Design review of an antibody Fv against Clostridium sporulation protein YqfC

Target sequence, YqfC or a domain of it: MEDKFQRGREKVLDKLEFPKDIVLDLPKIIVIGNKEITIENHKGIMAFENNMIKINSRIGAVIIKGEKFEILFIGENTITISGIFRGISYEG

Starting Fv: VH: QVQLQQSGPRLVRPSQTLSLTCAISGDSITSDSVAWSWIRQSPSRGLEWLGRTSFASSWNNYYAVSVKSRITVNPDTSRNQFTLQLNSVTPEDTALYYCARRPLDLGPGKSQHYWGQGTLVTVSS VL: QSALTQPASVSGSPGQSITISCTGTSSNIGRLNLVSWYQQHPDKAPKVLLYDVSKRHSGVSSRFSGSKSGNTASLTISGLQAEDQADYHCSSLTRTLDLVFGGGTKLTVL

This is the structural model for those sequences.
């Protein structure tokens, strides 16, 4: 019964066409090739270096490693970075 | 509660190395999301960022283009302090020098910018 | 030749509102939203008033507010008081988190 109710709620959210990452307050990480990274719904940027960014999120810290990082855009809860992407890890 | 206490000479001769120290209390120099910075102020140039050091798995140093060939910022974890070295000074390096703690996090309500008291350094014969 | 452009001076009378501008580029103020404002009285270190364009530092009066339009950030001081007479600086981070400053603005309260 609880699983059926929970699945019903998820189906209603899909029908309203809200992005699930926004509704569920999850970080969304978009990588274009290995050169551009956008992080949405972050809870703050804990560190930024030319080879690493550490972000806070609902699921804990997310660490993005690479080279030659530059910030292209910072908005309300969005950051876009250019550079050479190497990897993502999660502290948890 | 965080305090930055500066020390170093107030008079330096041209061509010598300017060396200043910033001691940190109430925080750790290895704190995440922090840039430990040097800034100077002069009548002719106003406020001028010189460089920073920060720790994220390793030490990373960044320097302003205008001084990049002459500057070093060194962290010292055992003493919880960081230093500025500026080589080959000229009278144009005469300025009021500040160390500063600058947060790199963008979290809501954060206001953890701290500046040292300032050290006036005169470069003259 | 500051990276950010501020007027050299502004003036106002007690009780008035004044605005100080800070103009940069799309690479700093325009896209990054990381503008800070500082108040500096004579013989004192700069004090942070605002960060992230419009957020007030702890203990800063609501008479100080900030905004941005395109590549220009603005500091507005409402209800001007004699103690507001000081130098005002703006700063922005760059794409690599380097810090750049404006040339400073001297506010005179008449």
């Amino acid at each position: 019964m609880e699983d059926k109710f929970q699945r019903g709620r998820e189906k209603v959210l899909d029908k309203l066409e809200f992005p699930k990452d926004i509704v569920l307050d999850l970080p969304k990480i978009i990588v274009i090739g290995n050169k551009e990274i956008t992080i949405e719904n972050h809870k703050g940027i804990m560190a930024f270096e030319n080879n690493m960014i550490k972000i806070n999120s609902r699921i804990g810290a997310v660490i993005i490693k690479g080279e030659k990082f530059e910030i292209l855009f910072i908005g309300e809860n969005t950051i876009t970075i250019s550079g050479i992407f190497r990897g993502i890890s999660y502290e948890g | 509660q965080v305090q930055l206490q500066q020390s170093g000479p107030r008079l330096v001769r041209p061509s010598q190395t300017l060396s200043l120290t910033c001691a940190i209390s109430g925080d750790s120099i290895t704190s995440d999301s922090v840039a430990w910075s040097w800034i100077r102020q002069s009548p002719s140039r106003g406020l001028e960022w010189l460089g920073r050091t920060s720790f994220a798995s390793s030490w990373n140093n960044y320097y302003a283009v205008s001084v990049k060939s002459r500057i070093t910022v060194n962290p010292d974890t055992s003493r919880n302090q960081f230093t500025l070295q500026l080589n080959s000074v000229t009278p144009e390096d005469t300025a009021l020098y500040y160390c500063a703690r600058r947060p790199l996090d963008l979290g809501p309500g954060k206001s953890q910018h701290y500046w040292g008291q300032g050290t006036l350094v005169t470069v003259s014969s | 030749q500051s990276a950010l452009t501020q007027p050299a001076s502004v003036s106002g009378s007690p009780g008035q509102s004044i605005t100080i501008s800070c103009t940069g580029t799309s690479s700093n103020i325009g896209r990054l939203n990381l503008v800070s404002w500082y108040q500096q009285h004579p013989d004192k270190a700069p004090k942070v008033l605002l960060y992230d364009v419009s957020k007030r530092h702890s203990g800063v009066s609501s008479r100080f507010s900030g905004s941005k339009s395109g590549n220009t950030a603005s500091l507005t001081i409402s209800g001007l008081q004699a103690e507001d007479q000081a130098d005002y600086h703006c700063s922005s981070l760059t794409r690599t988190l380097d810090l750049v400053f404006g040339g400073g603005t001297k506010l005179t309260v008449l």

The site has two parts. Along target residues I45 to N50, VH meets the nonpolar I45 and M46 and surrounds the acidic E49 with polar side chains. Along target residues E70 to I74, VL rests against I71, F73 and I74 and hydrogen bonds to the backbone of this strand, while also reaching across to F48.

Numbering is sequential along each chain. Binder residues are marked VH or VL, and unmarked residues are the target's. Each step edits the template, meaning the best design so far. All structures and outcomes here are computed predictions, with no experimental check.

Step 1. With VL L99Q, predicted binding improves, and the variant becomes the template. Neither leucine nor glutamine makes a lasting contact with the target from this CDR-L3 position, so the contacts do not explain the gain.

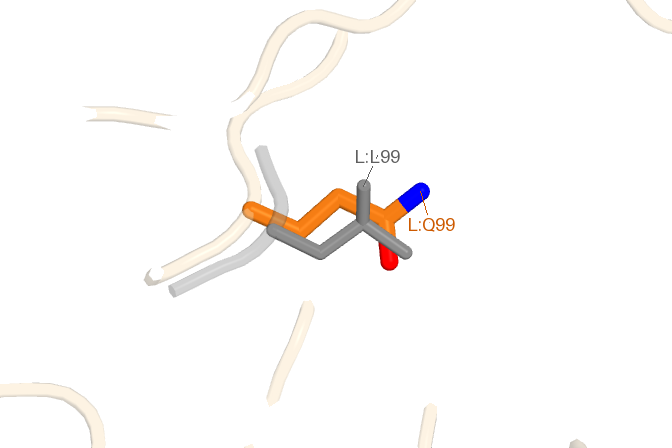
VL L99Q, with the old side chain gray and the new one orange; target residues, blue in close-ups, are too distant to be drawn here. The close-ups each come from a single predicted structure, whose polar contacts are dashed; the description keeps to bonds found in a majority of the models.

Step 2. For the VL R95V variant, the predicted strength of binding shrinks, and the template stands. The arginine, in CDR-L3, lies against I71 and forms a backbone-to-backbone hydrogen bond with it. With valine, the complex cannot be modelled with confidence. A short, branched side chain may be unable to support the loop against the target strand.

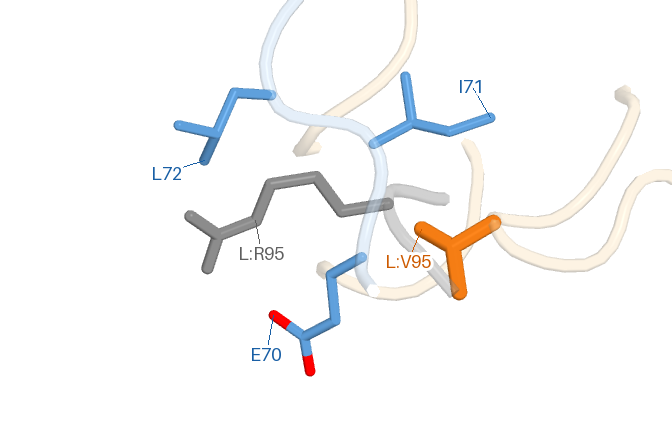
VL R95V beside target E70, I71 and L72.

Step 3. The VL T96N variant is predicted to bind less tightly than the template and is dropped. Threonine at this CDR-L3 position rests on E70, whereas asparagine only grazes F48, and the Fv shifts on the target. VH gains hydrogen bonds to N56 and the backbones of K43 and M46, but VL R31 loses its hold on F73 and I74, and VH L106 leaves I45. The new polar contacts apparently do not repay those losses.

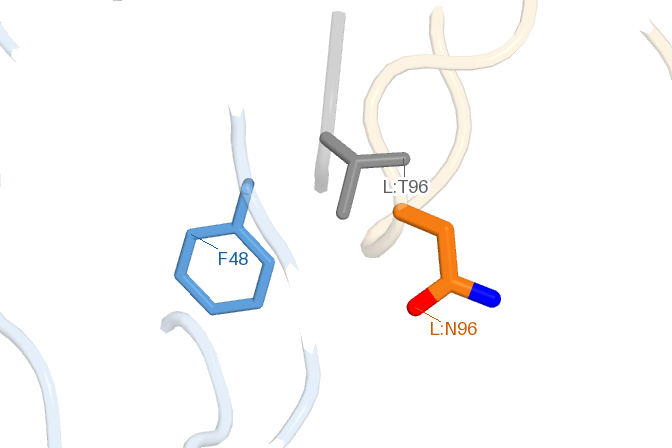
VL T96N near target F48, with the old binder laid onto the new pose.

Step 4. The VH S54T edit is expected to leave the Fv better able to bind, and it joins the template. Both residues hydrogen bond to E49 from CDR-H2. The difference appears at VH S33 in CDR-H1, which gains a hydrogen bond to the I45 backbone, along with packing and a backbone-to-backbone bond at M46. Threonine keeps the hydroxyl and adds a methyl group, which may help settle the neighbouring loop.

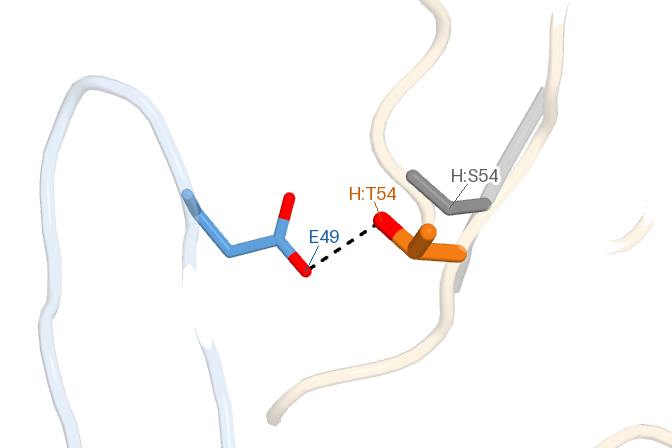
VH S54T beside target E49.

Step 5. Carrying VL T96F, the Fv is predicted to bind far worse than the template, so threonine stays. The variant has no reliable placement on the target. A plausible reading is that the spot beside E70 suits a compact threonine and cannot accommodate a phenyl ring.

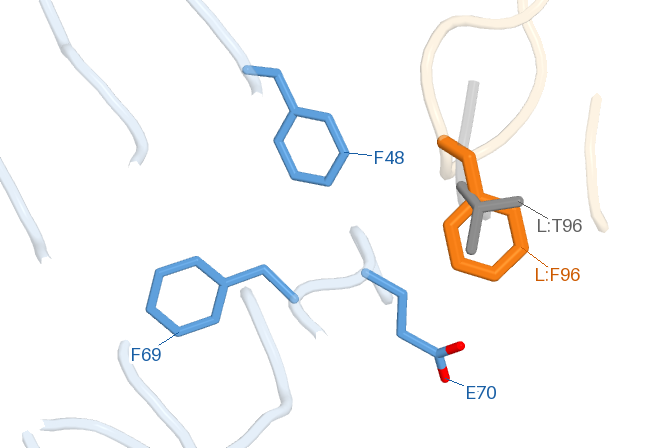
VL T96F with target F48, F69 and E70.

Step 6. With VH D105Y, modelled binding improves, and the edit is kept. In the template, this CDR-H3 aspartate only brushes I45. Tyrosine lies against H42, G44, I45 and I74, and its backbone hydrogen bonds to that of I45. VH L106 gives up its packing on I45 and I74 in exchange. A broad aromatic ring probably suits these isoleucines better than a carboxylate, which is costly to remove from water.

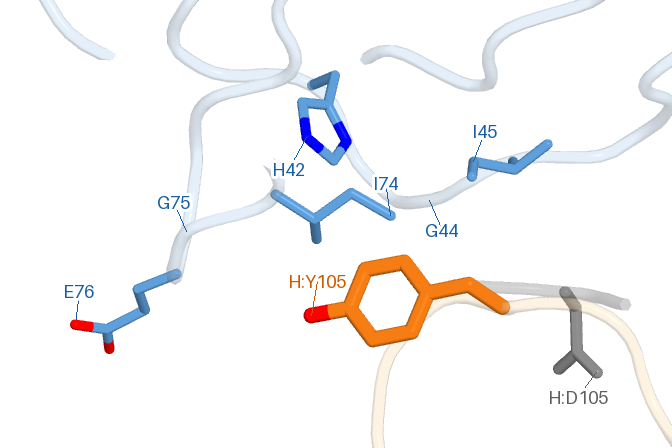
VH D105Y among target H42, G44, I45 and I74.

Step 7. For the VL N33W variant, the computed strength of binding shrinks sharply, and the template is unchanged. The CDR-L1 asparagine hydrogen bonds to the I74 backbone. Tryptophan bonds to it through its own backbone and covers F73 and G75, while VL L32 gains contact with I74. These added contacts do not explain the loss, though fitting so large a ring may strain the loop.

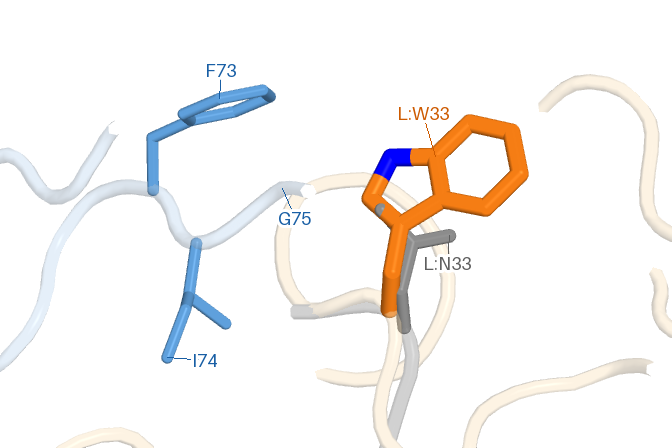
VL N33W beside target F73, I74 and G75.

Step 8. The VH A56L variant is predicted to bind far less tightly than the template and is set aside. The CDR-H2 alanine sits against E49. Leucine instead reaches M46, K54, N56 and A61, with a backbone hydrogen bond to K54, and the Fv moves. Some packing is gained elsewhere, but VH S33 loses its bond to I45, VH N60 its bond to E49, and VH Y105 its contact with H42. The larger side chain seems to find room by displacing useful interactions.

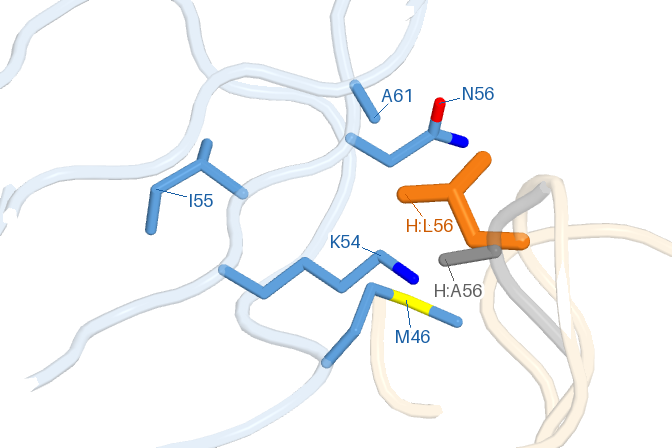
VH A56L with target M46, K54, N56 and A61, the old binder laid onto the new pose.

Step 9. The VL R95F edit is expected to leave the Fv much less able to bind, and arginine stays. In this template the arginine forms a salt bridge with E70 as well as holding I71. Phenylalanine cannot pair with that charge, and no trustworthy pose emerges. Taken with valine, this suggests that a nonpolar side chain, small or large, is a poor substitute for a long, flexible, positive one.

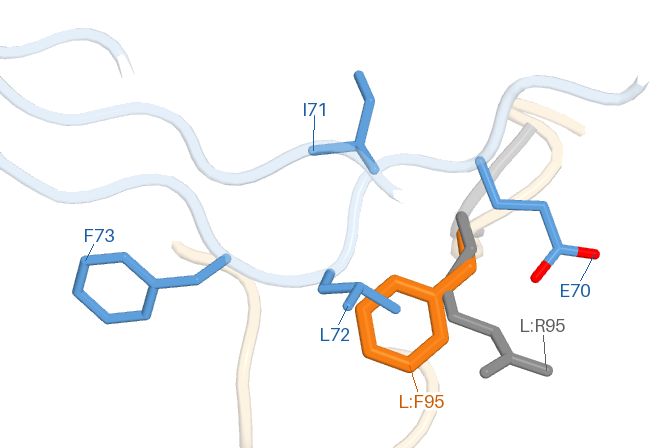
VL R95F along target E70 to F73, with the variant laid onto the earlier design's pose.

Step 10. Carrying VH S33M, the Fv is modelled as binding far worse than the template, which keeps its serine. Serine hydrogen bonds to the backbones of I45 and M46. Methionine spreads over I45, M46, A47 and F48 but makes none of those bonds. This stretch of backbone appears to need a small polar partner at close range, and wider nonpolar contact does not seem to compensate.

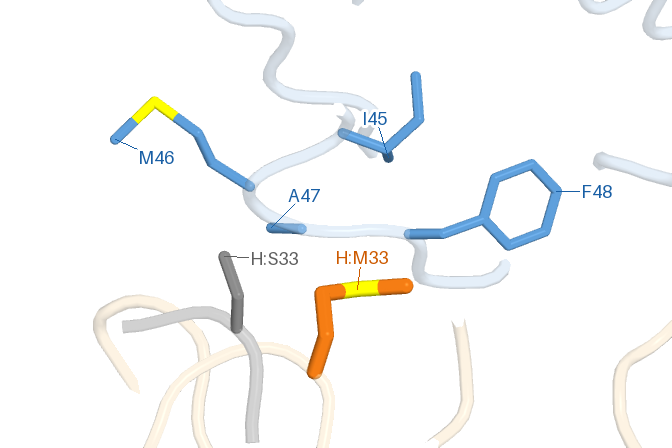
VH S33M along target I45, M46, A47 and F48.

Step 11. With VL L32H, predicted binding weakens greatly, and the edit is discarded. The CDR-L1 leucine nestles against I71 and F73, while the histidine variant cannot be placed with any certainty. A flat, polar imidazole is probably a poor match for this hydrophobic patch.

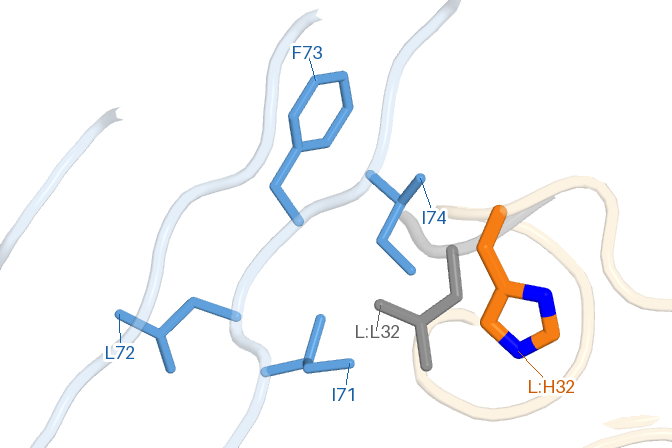
VL L32H with target I71, L72, F73 and I74.

Step 12. For the VH N60K variant, the expected strength of binding falls, so asparagine remains. The CDR-H2 asparagine both touches E49 and hydrogen bonds to it. Lysine still touches E49 but loses the bond and, despite its opposite charge, forms no salt bridge. VH Y105 trades H42 for M46, VH S33 loses its bond to I45, and VH Y62 stops packing against E49. Precise geometry around this glutamate seems to matter more than added charge.

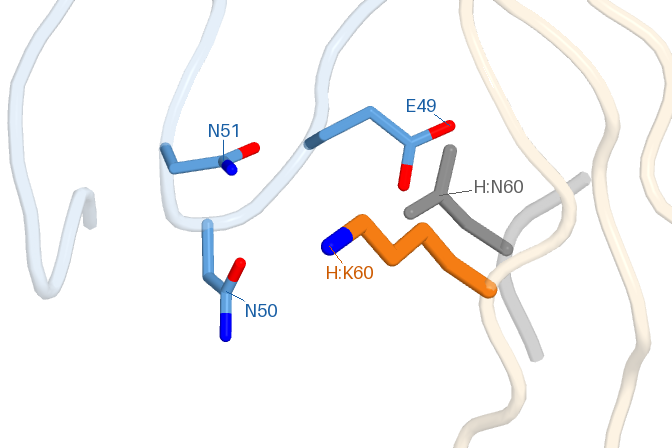
VH N60K beside target E49, N50 and N51.

Step 13. The VH L104F variant is predicted to bind more tightly than the template and replaces it. The CDR-H3 leucine has no persistent contact with the target, whereas phenylalanine reaches I45 and A47. The ring probably buries nonpolar surface that leucine leaves uncovered, with no evident loss of contacts elsewhere.

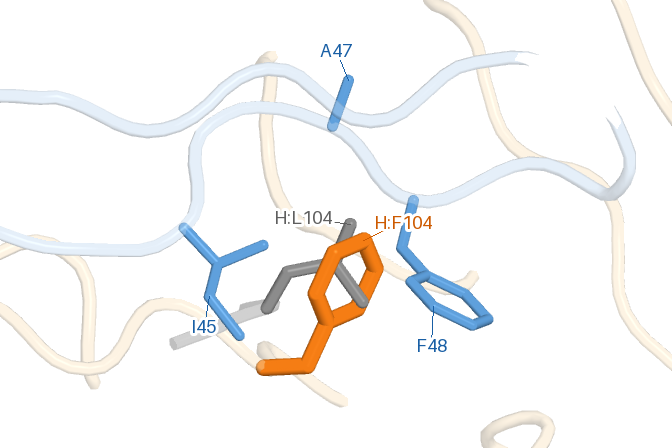
VH L104F with target I45, A47 and F48.

Step 14. The VH S111G edit is expected to leave the Fv less able to bind and is not kept. Neither residue steadily touches the target, so contacts offer no explanation. Glycine allows more backbone freedom and may loosen CDR-H3.

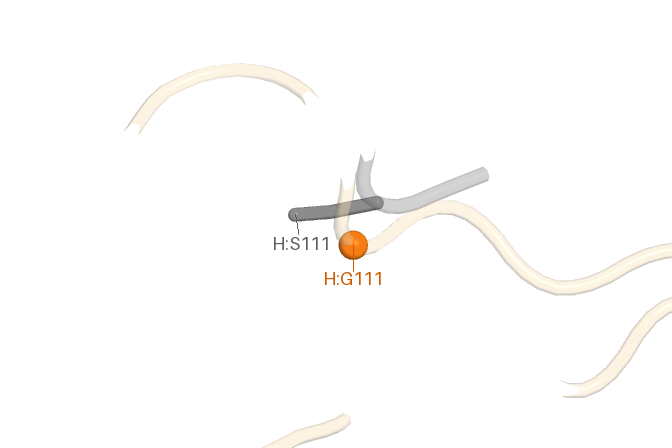
VH S111G, with no target residue near enough to be drawn.

Step 15. Carrying VH T54V, the Fv is computed to bind far worse than the template, and threonine is retained. Valine has nearly the same shape but a methyl in place of the hydroxyl. The hydrogen bond to E49 disappears, valine only skims M46, and VH S33 loses its bonds and packing at M46. Since serine and threonine both bond to E49, the likely lesson is that branching helps here only when the hydroxyl is present.

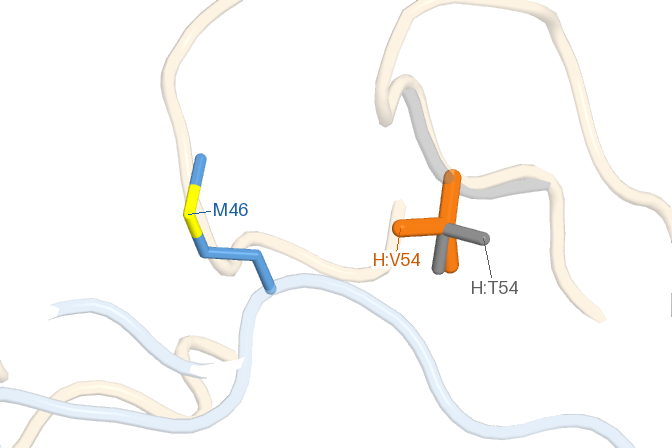
VH T54V near target M46, with the old binder laid onto the new pose.

Step 16. With VL T96D, predicted binding weakens severely, and the template stands. No dependable pose is found. Aspartate would put a negative charge where threonine meets E70, so repulsion may contribute. Charge cannot be the whole account of this position, because neutral asparagine and phenylalanine also lose ground, and threonine's small, branched shape probably matters too.

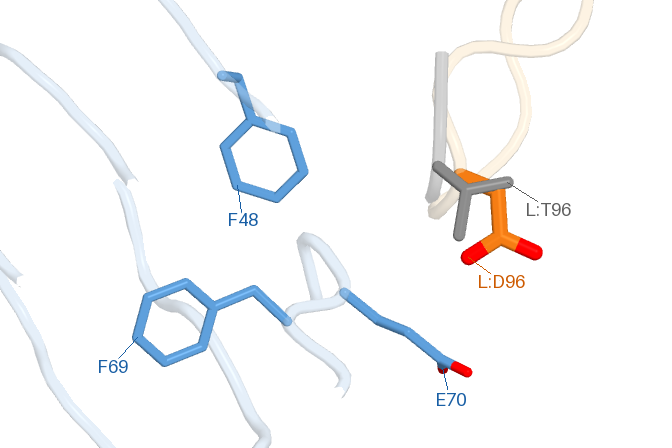
VL T96D with target F48, F69 and E70.

The best design overall carries VL L99Q, VH S54T, VH D105Y and VH L104F. It is predicted to bind far better than the starting Fv, although confidence in its modelled interface is only moderate.

Final Fv: VH: QVQLQQSGPRLVRPSQTLSLTCAISGDSITSDSVAWSWIRQSPSRGLEWLGRTTFASSWNNYYAVSVKSRITVNPDTSRNQFTLQLNSVTPEDTALYYCARRPFYLGPGKSQHYWGQGTLVTVSS VL: QSALTQPASVSGSPGQSITISCTGTSSNIGRLNLVSWYQQHPDKAPKVLLYDVSKRHSGVSSRFSGSKSGNTASLTISGLQAEDQADYHCSSLTRTLDQVFGGGTKLTVL

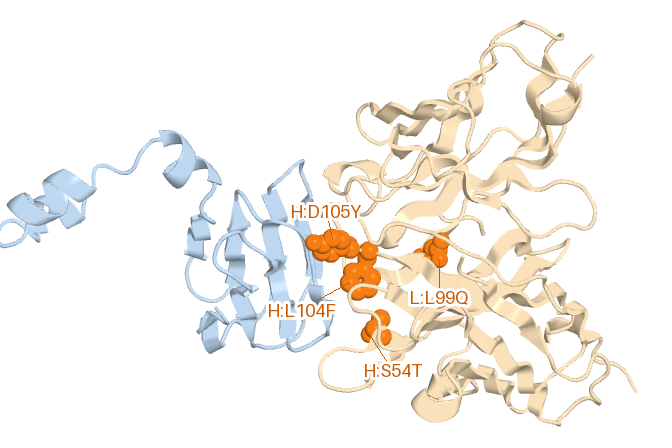
The whole final complex, with the target pale blue, the binder pale orange and the side chains that differ from the start as orange spheres.

The predictions favor a binder that covers this target's nonpolar side chains while keeping close hydrogen bonds to its backbone and to E49. Around I45 they favor aromatic rings in CDR-H3. In the final model VH F104 covers I45 and A47, VH Y105 lies on G44 and I45 and bonds to the K43 backbone, and VH L106 again touches I45 and I74. At M46 and E49 they favor neutral hydrogen bond donors: a small VH S33 for the backbone, and VH T54 and VH N60 for the glutamate, joined by the framework residue VH Y62.

Along E70 to I74, the predictions favor the starting residues: hydrophobic VL L32 on I71 and F73, small polar VL N33 at the I74 backbone, long positive VL R95 at E70 and I71, and compact VL T96 beside E70. VL R31, VL L34 and VL L97 also contact the target but, like VH Y62, are untested by any edit. Away from the contacts, VL Q99 and VH S111 are preferred for reasons that remain unclear.

The predictions argue against extra bulk at VH 33, VH 56, VL 33 and VL 96, and against losing the hydroxyl at VH 54. They also disfavor lysine at VH 60, histidine at VL 32, nonpolar residues at VL 95, and asparagine or aspartate at VL 96. Larger side chains pay off in these models where the old residue hardly engages the target, and they cost predicted affinity where a small one already fits.